Fitting an antibody to a bacterial MOSC domain-containing protein

A surface rich in glycine, alanine and small polar residues gives an antibody little to grip. This site on a bacterial MOSC domain-containing protein posed that problem: its strands and loops mixed accessible backbone with a few aliphatic side chains and two glutamates, and any polar group buried there would need a partner to replace water. All structures and binding outcomes here came from computer prediction, with no laboratory measurement.

Target sequence: MSGTITNIFIKSAVGGAMQPVNLAQALANKGLEGDANIGKRRRQVLLIEHETITEWGLAPGTVRENVTVRNLALAGLPEGTRLQVGSAVLEVTGDCAPCEFMDQLAAGLRAKSAGRRGTLCRVVTGGTFAIGELVGLAASVAAAG

Starting antibody Fv: VH: QVQLQESGPGLVKPSETLSLTCTVSGFSVSSYRLHWVRQAPGKGLEWLGVILRSEVTHYNTPFTSRLTISVDTSKNQFSLKLSSVTAADTAVYYCARSVRFALDHWGQGTLVTVSS VL: EIVLTQSPDFQSVTPKEKVTITCRASQSINSKLHWYQQKPDQSPKLLIKHATTLESGIPSRFSGSGSGTDFTLTINSLEAEDAATYYCQQYLNFPLTFGQGTKLEIK

In silico complex, binder last:
Amino acid sequence: MSGTITNIFIKSAVGGAMQPVNLAQALANKGLEGDANIGKRRRQVLLIEHETITEWGLAPGTVRENVTVRNLALAGLPEGTRLQVGSAVLEVTGDCAPCEFMDQLAAGLRAKSAGRRGTLCRVVTGGTFAIGELVGLAASVAAAG
Amino acid sequence: QVQLQESGPGLVKPSETLSLTCTVSGFSVSSYRLHWVRQAPGKGLEWLGVILRSEVTHYNTPFTSRLTISVDTSKNQFSLKLSSVTAADTAVYYCARSVRFALDHWGQGTLVTVSS
Amino acid sequence: EIVLTQSPDFQSVTPKEKVTITCRASQSINSKLHWYQQKPDQSPKLLIKHATTLESGIPSRFSGSGSGTDFTLTINSLEAEDAATYYCQQYLNFPLTFGQGTKLEIK
């Protein structure tokens, strides 16, 4: 089963808003080029299901994710799971824990979003990806060139 | 060896549809991002658009209402249709593939003239 | 859209000289820039990826540098076969865009 990238966001400045883009470059062991969080060890790329964002009545990018995906379940994927994202390979490092920011978006959302606030990854193999490209388990989705 | 070759009519009348096919060998059209680029006589390169493995397309802004890029996996081909052409659409048309959006292999190009 | 402006538009050069061509982006594109060579009556050929990485099979006299908004293609000892038009291309965002081109002619 493979999903599709619906949105991509880059945080180009510390404390700044997420900037929507339609393509991105992943750098092995670093994150996304131009993203303010580049160089983190476990929190290099944040993914979330588009369906989850819609369920909460939010627009994509509102929870400060880097990549929004449709038709792929991400919540609950084990640490170490490898995802093919365009020509890049990411590895799941854990769930993104919700904090008080989520309650600022909607009352009670911090509690409701536990375990579903997003999936943290690191970049294993560098590459590029664009809106509309396939995302899936690395064994089930061939790399885009 | 990787090859791409454009084919189609070299002369198209104004207001009609320009239609080109890119036939490829040495790789599958289903495995790469595939592009069309054109170059008007004596001018620079103009990116027209890309078709992704998902068959989702992205087009350059001036062409969003007139351009269709599609793929035929069974023939290992991808194509361009540009509707409502004018003399401004006269150009050499190139197909290309990319790796990380670097166009590493190009067809030889085909000149399409829009004239009565 | 991101505009790339090359300088110069034309340059007449002598073999063995060092030649530099610049590309300026209308906004920061980090290092998301490729360079192409197009010889007369030929298709473009990829020279340099991601601002600095030489494509396989390209002579070492070619090099690229820069980041942000200002980029340079350098030919350290020009050969006669380097007479061509050179294009930069960004891939920060769609639409992909090319510079207007820099034509090199041999004296």

Antibody residues are labelled VH or VL, and numbering is sequential along each chain. Each variant was built from and compared with the working design, the best so far, which began as the starting Fv.

The first variant combined VH Arg53→Ile and VH Val56→Arg. Arg53 had lain against target Ala142 and Ala144, hydrogen-bonding to the Ala142 backbone, while Val56 rested on target Gly132. Predicted affinity was about the same, and the working design stayed. Ile53 kept only the Ala144 contact and Arg56 still met Gly132, suggesting that both positions had some chemical latitude.

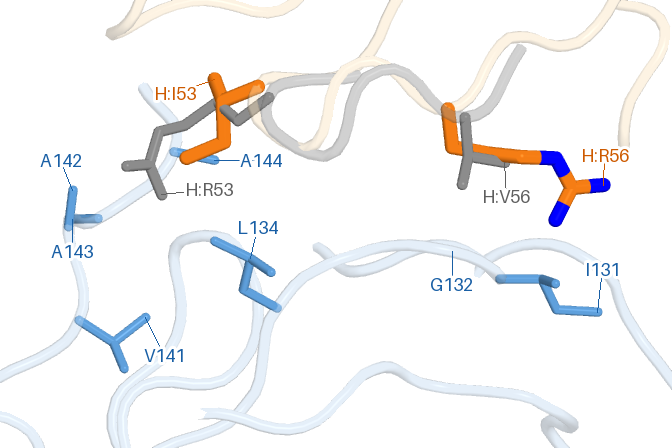
VH Arg53→Ile and Val56→Arg near target Gly132, Ala142 and Ala144, with old side chains gray, new ones orange and target residues blue. Each close-up shows one of several predicted models, with close polar atoms joined by dashes; the discussion ignores those that don't recur across predictions.

Next came VL Tyr91→Phe and VL Phe94→Pro. The tyrosine had hydrogen-bonded to target Gln25; Phe94 had covered target Asn22, Leu23 and Ala130, with a backbone hydrogen bond to Asn22. The pair was expected to reduce affinity and was dropped. Phe91 only grazed the target, and Pro94 lost Ala130 and the backbone bond. Phenylalanine lacks a hydroxyl and proline lacks an amide hydrogen, so either loss could have contributed.

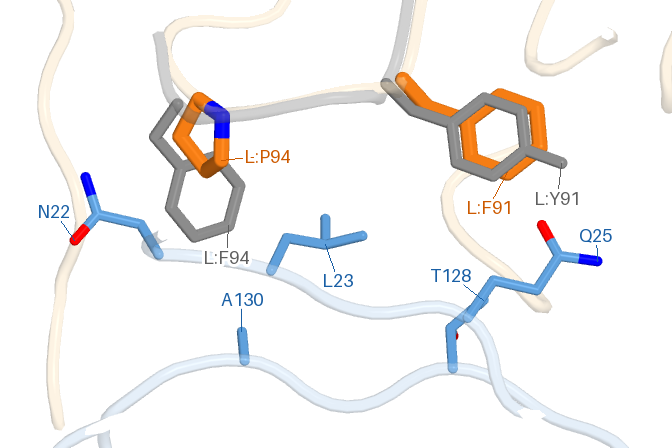
VL Tyr91→Phe and Phe94→Pro beside target Asn22, Leu23, Gln25 and Ala130.

VH Arg33→Ser was paired with VH Phe101→Leu. Arg33 had formed a salt bridge with target Glu133 and hydrogen bonds to the Thr128 side chain and the Thr128 and Gly145 backbones. Phe101 had pressed against target Leu23 and Thr128. A large reduction in affinity was expected. The antibody could not be placed reliably, leaving new contacts unknown, but shortening two side chains that converged on Thr128 plausibly undermined the interface.

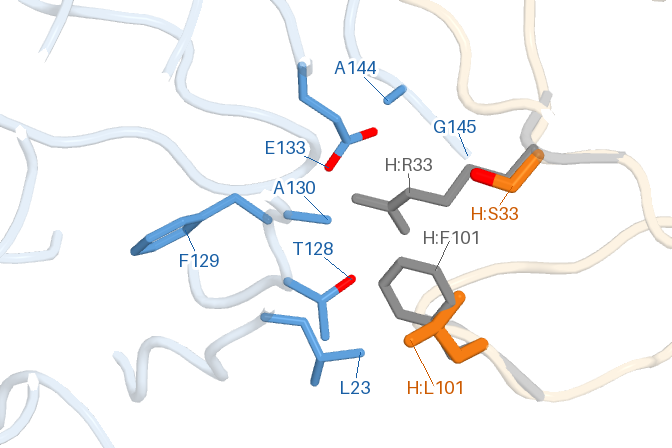
VH Arg33→Ser and Phe101→Leu, overlaid on the earlier pose, near target Leu23, Thr128 and Glu133.

The same VH Arg33→Ser then accompanied VL Glu55→Gln, at a position with no consistent target contact. This was expected to reduce affinity greatly, and no dependable binding geometry emerged. Because Glu55 lay outside the contact surface, losing the arginine's polar network was the likelier cause.

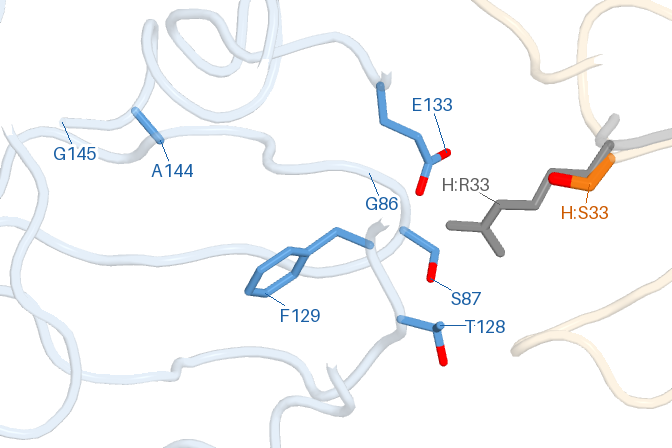
VH Arg33→Ser with target Thr128, Glu133 and Gly145.

Another variant carried VH Val56→Gln, VH Val99→Tyr and VL Asn30→Tyr, whose original residues touched target Gly132, Gly145 and Glu33, respectively. It was expected to enhance affinity and became the working design. All three contacts persisted, Tyr30 also reached target Gly34, and VL Lys32 gained a salt bridge with target Glu33, although VL Phe94 lost its backbone bond. Flat rings may have suited the open backbone around the glycines, but no single substitution could be credited.

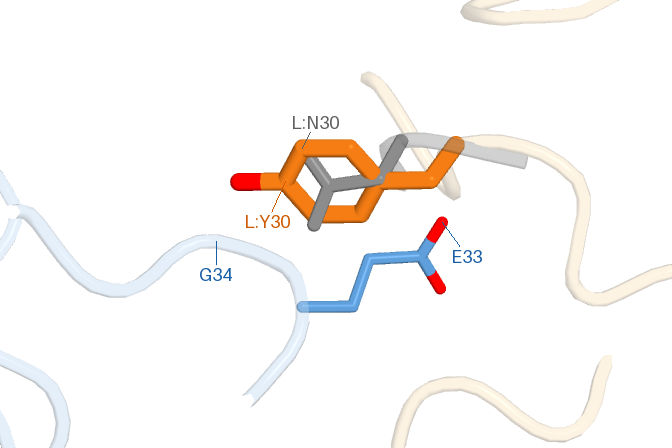
VL Asn30→Tyr beside target Glu33 and Gly34.

On that background came VH Arg33→Tyr, VH Tyr99→Val and VH Arg100→Asn. Arg33 had linked target Thr128, Glu133 and Gly145, and Tyr99 had touched Gly145. Arg100 had bonded to the target Gly126 backbone while lying along Gly127 and Thr128. Affinity was expected to fall. Tyr33 offered Glu133 a hydrogen bond in place of the salt bridge, and Val99 made no lasting contact. Asn100 gained hydrogen bonds to target Ser87 and Thr128, apparently too little compensation.

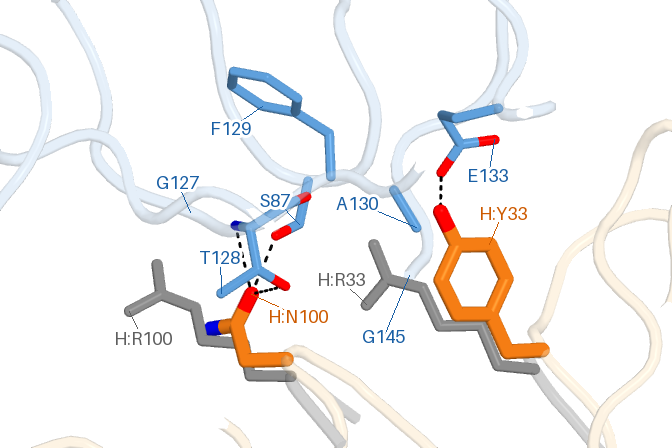
VH Arg33→Tyr and Arg100→Asn among target Ser87, Thr128, Glu133 and Gly145.

VH Arg53→Phe and VL Tyr30→Lys replaced an arginine that contacted target Leu134, Ala142 and Ala144 and a tyrosine that covered target Glu33 and Gly34. Together they were expected to reduce affinity sharply. No trustworthy complex was available to explain why. A positive charge near Glu33 might have looked attractive, but a flexible lysine could hardly reproduce a ring's broad face, and Phe53 may also have fitted poorly.

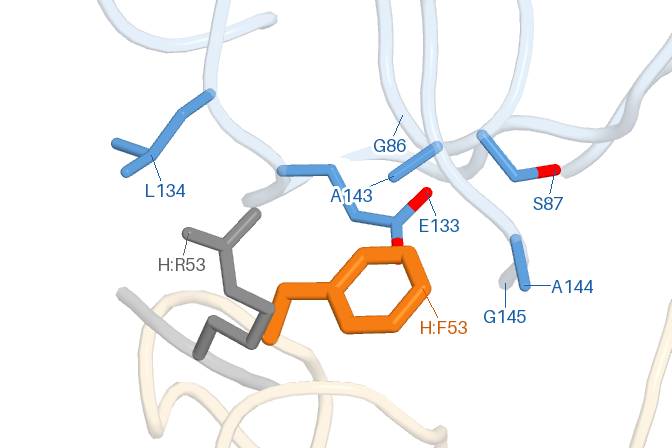
VH Arg53→Phe near target Leu134, Ala143 and Ala144.

VH Arg53→Lys altered the same arginine, alongside VH Ser98→Ala at a residue that only brushed target Gly145. Expected affinity was essentially unchanged, and neither was kept. Lys53 retained the Leu134 contact and the bond to the Ala142 backbone, while Ala98 remained marginal. Another long, positive hydrogen-bond donor seemed sufficient at VH position 53.

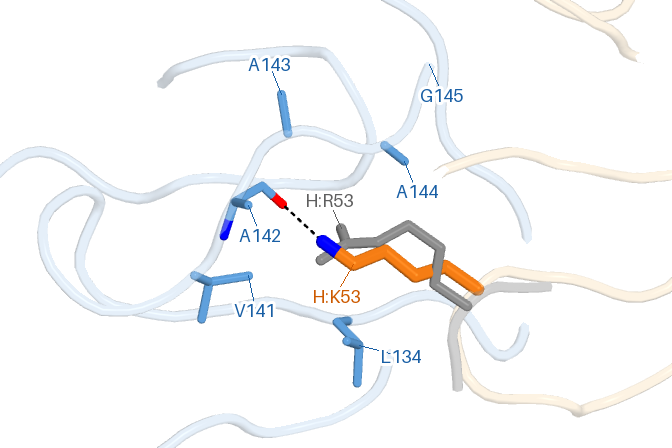
VH Arg53→Lys near target Leu134, Ala142 and Ala144.

The next set was VH Arg33→Lys, VH Ser98→Gly and VL Tyr30→Phe. These changed the partner of target Thr128, Glu133 and Gly145, the serine near Gly145, and the ring over Glu33 and Gly34. The set was expected to reduce affinity. Phe30 preserved the ring contacts, and Lys33 kept the salt bridge and Gly145 bond but lost its bonds to Thr128. Charge alone probably could not replace arginine's branched array of donors, though added flexibility from Gly98 may have mattered too.

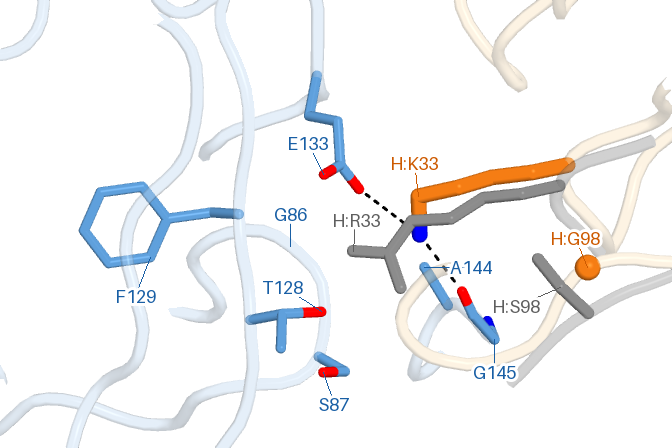
VH Arg33→Lys and Ser98→Gly with target Thr128, Glu133 and Gly145.

VH Arg33→Ser was also tried with VH Gln56→Thr and VL Tyr30→Asn, changing the arginine's network and the residues against target Gly132, Glu33 and Gly34. The prediction was for much lower affinity. Ser33 made no stable contact, Thr56 still touched Gly132, Asn30 no longer reached Gly34, and VL Lys32 lost its salt bridge. As in the other Ser33 variants, serine was probably too short to span the gap.

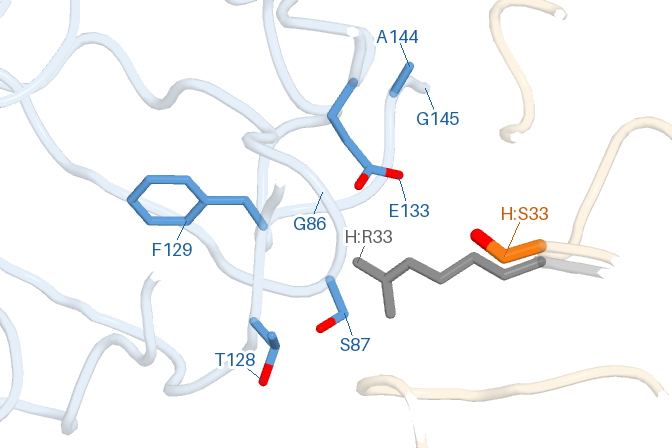
VH Arg33→Ser near target Ser87, Thr128, Glu133 and Gly145.

VL Lys32→His and VL Phe94→Trp followed. Lys32 had touched target Gln25 and paired with Glu33, while Phe94 lay over target Asn22, Leu23 and Ala130. Little change in affinity was expected, so the working design stood. His32 kept only Gln25; Trp94 covered the same patch as before and restored the backbone bond to Asn22. That bond, with new hydrogen bonds from VL Ser31 to Glu33, may have offset the missing salt bridge.

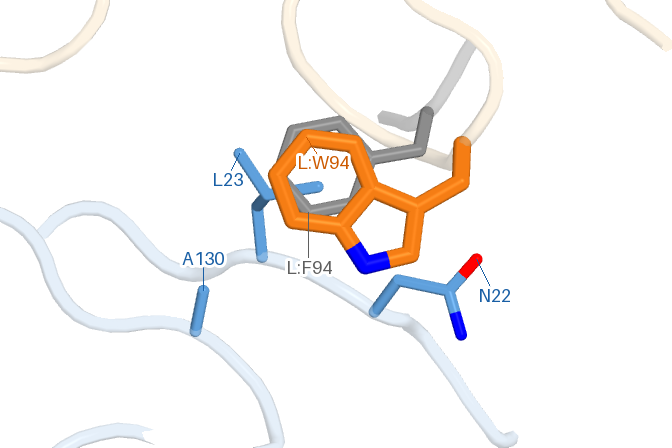
VL Phe94→Trp beside target Asn22, Leu23 and Ala130.

VH Ser54→Gly and VH Gln56→Val both lay by target Gly132. Ser54 had hydrogen-bonded to its backbone and touched target Leu134, and Gln56 had rested against the glycine. This variant was expected to reduce affinity. Val56 maintained its contact, whereas Gly54 had no persistent partner, pointing to the missing serine hydroxyl as a likely cost.

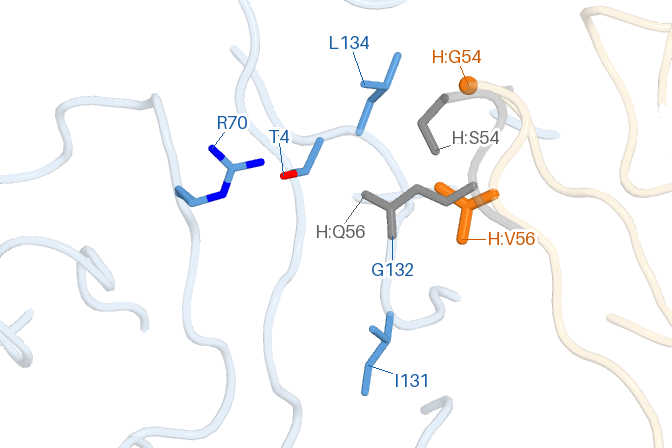
VH Ser54→Gly and Gln56→Val near target Ile131, Gly132 and Leu134.

VH Leu52→Phe came with VH Arg100→Asp. The leucine had touched target Gly132 and Glu133, and the arginine had run along target Gly126 to Thr128. Enhanced affinity was expected, and both entered the working design. Phe52 lay against Ala130 and Glu133. Asp100 hydrogen-bonded to target Ser87 and to the side chain and backbone of Thr128, while its own backbone bonded to that of Gly145. VL His50 gained a bond to target Glu33 as VL Lys32 lost its salt bridge. A short acceptor appeared to suit the Ser87 and Thr128 hydroxyls, as Asn100 had hinted, although the new ring may have shared the credit.

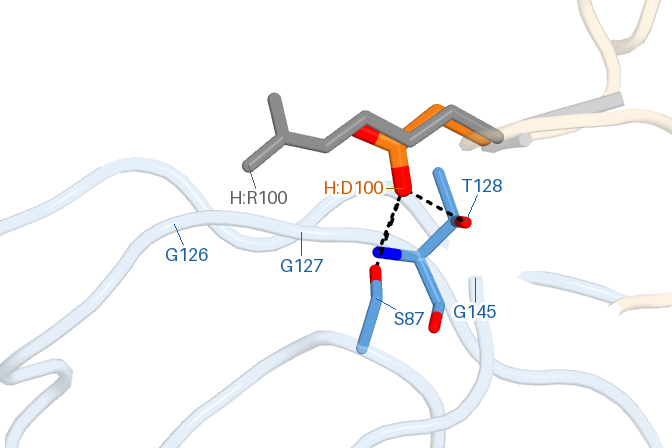
VH Arg100→Asp among target Ser87, Gly126, Thr128 and Gly145.

VH Phe52→Arg and VL Ser31→Thr then changed the ring on target Ala130 and Glu133 and a serine whose backbone bonded to target Glu33. They were expected to reduce affinity substantially, and the complex was too uncertain for contacts to be read. Position 52 had accommodated two hydrophobic residues, so a charge there may have been costly, though threonine's extra methyl could not be excluded as a cause.

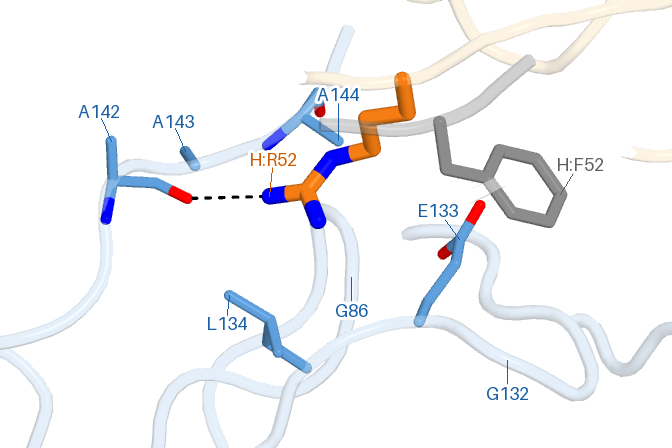
VH Phe52→Arg near target Gly132, Glu133 and Leu134.

A further variant joined VH Ser98→Leu, VH Asp100→Gln and VL Phe94→Gln. Ser98 had skimmed target Gly145, Asp100 had bonded to Ser87, Thr128 and Gly145, and Phe94 had covered Asn22, Leu23 and Ala130. Predicted affinity dropped steeply, with no reliable placement of the antibody. Crowding by leucine, a longer neutral side chain at 100 and loss of the aromatic cover were all plausible causes.

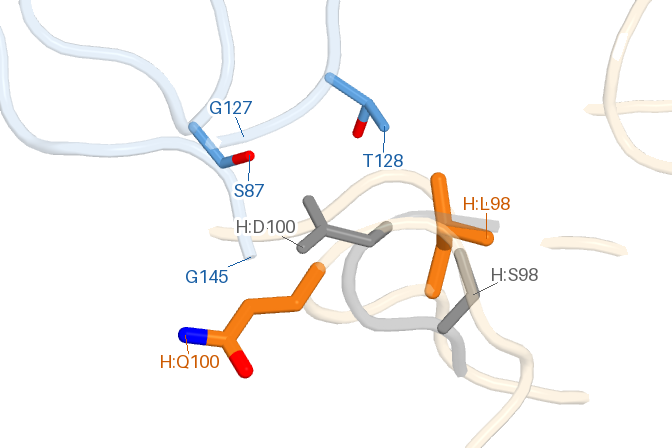
VH Ser98→Leu and Asp100→Gln, overlaid on the earlier pose, near target Ser87, Thr128 and Gly145.

VH Tyr32→Ser, VH Arg33→Glu and VL Asn93→Asp were introduced together. Tyr32 had leaned on target Gly145, Arg33 had held its usual network, and Asn93 had contacted target Val21 and Asn22. The combination was expected to reduce affinity severely. Ser32 lost its contact, Asp93 bonded to Asn22 but left Val21, and VH Ser31 and Tyr99 disengaged from Gly145. The new VH Glu33 sat close to target Glu133, probably turning attraction into repulsion.

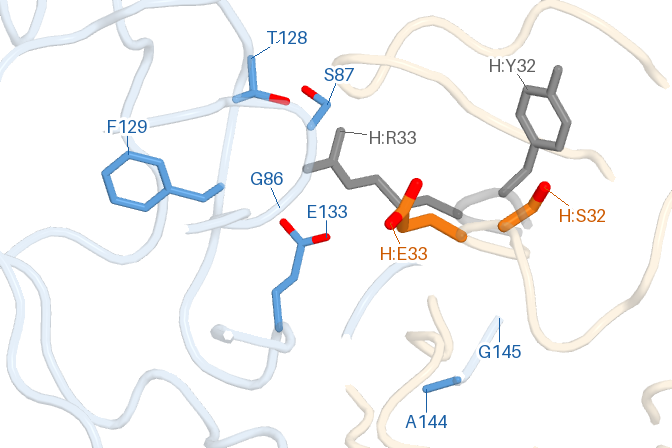
VH Tyr32→Ser and Arg33→Glu with target Thr128, Glu133 and Gly145.

VH Gln56→Val was paired with VL Leu92→Asn. Gln56 had rested on target Gly132, and Leu92 had scarcely reached target Leu23. This variant was expected to enhance affinity and became the working design. The new residues made the same contacts as the old, so the contacts did not explain the gain.

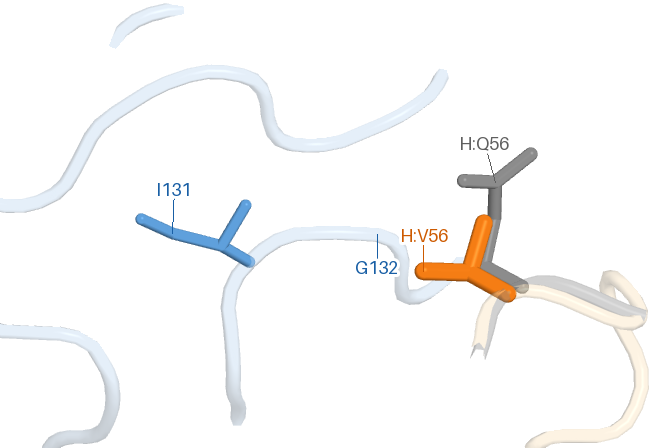
VH Gln56→Val beside target Ile131 and Gly132.

That design was the best overall, with a confidently modelled interface and an expected affinity far above that of the starting Fv. It carried VH Leu52→Phe, Val99→Tyr and Arg100→Asp, plus VL Asn30→Tyr and Leu92→Asn; VH position 56 had returned to valine.

Final antibody Fv: VH: QVQLQESGPGLVKPSETLSLTCTVSGFSVSSYRLHWVRQAPGKGLEWLGVIFRSEVTHYNTPFTSRLTISVDTSKNQFSLKLSSVTAADTAVYYCARSYDFALDHWGQGTLVTVSS VL: EIVLTQSPDFQSVTPKEKVTITCRASQSIYSKLHWYQQKPDQSPKLLIKHATTLESGIPSRFSGSGSGTDFTLTINSLEAEDAATYYCQQYNNFPLTFGQGTKLEIK

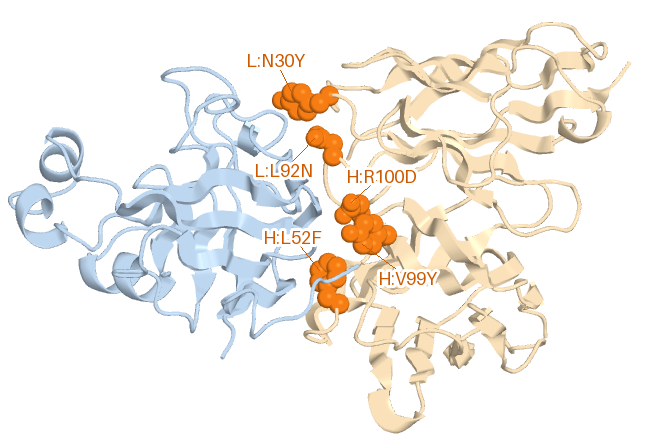
The whole final complex, with the target pale blue, the antibody pale orange and side chains that differ from the start as orange spheres.

Above all, the predictions favored arginine at VH 33, where one side chain joined target Thr128, Glu133 and Gly145. Every variant that replaced it fared worse, even with lysine, although each carried other substitutions. Around it they favored a short hydrogen-bond acceptor, aspartate, at VH 100 for target Ser87 and Thr128, and a small hydroxyl at VH 54 for the target Gly132 backbone.

The favored designs surrounded these polar contacts with rings: VH Phe52 and Phe101 and VL Phe94 around target Leu23 and Ala130, VH Tyr32 and Tyr99 at Gly145, VL Tyr30 over Glu33 and Gly34, and VL Tyr91 at Gln25. VH 53 and 56 allowed more variety. Since substitutions always came in groups, the warnings remained inferences, but the predictions argued against a small or acidic residue at VH 33, arginine at VH 52, glycine at VH 54, and removing the rings at VL 30 and 94.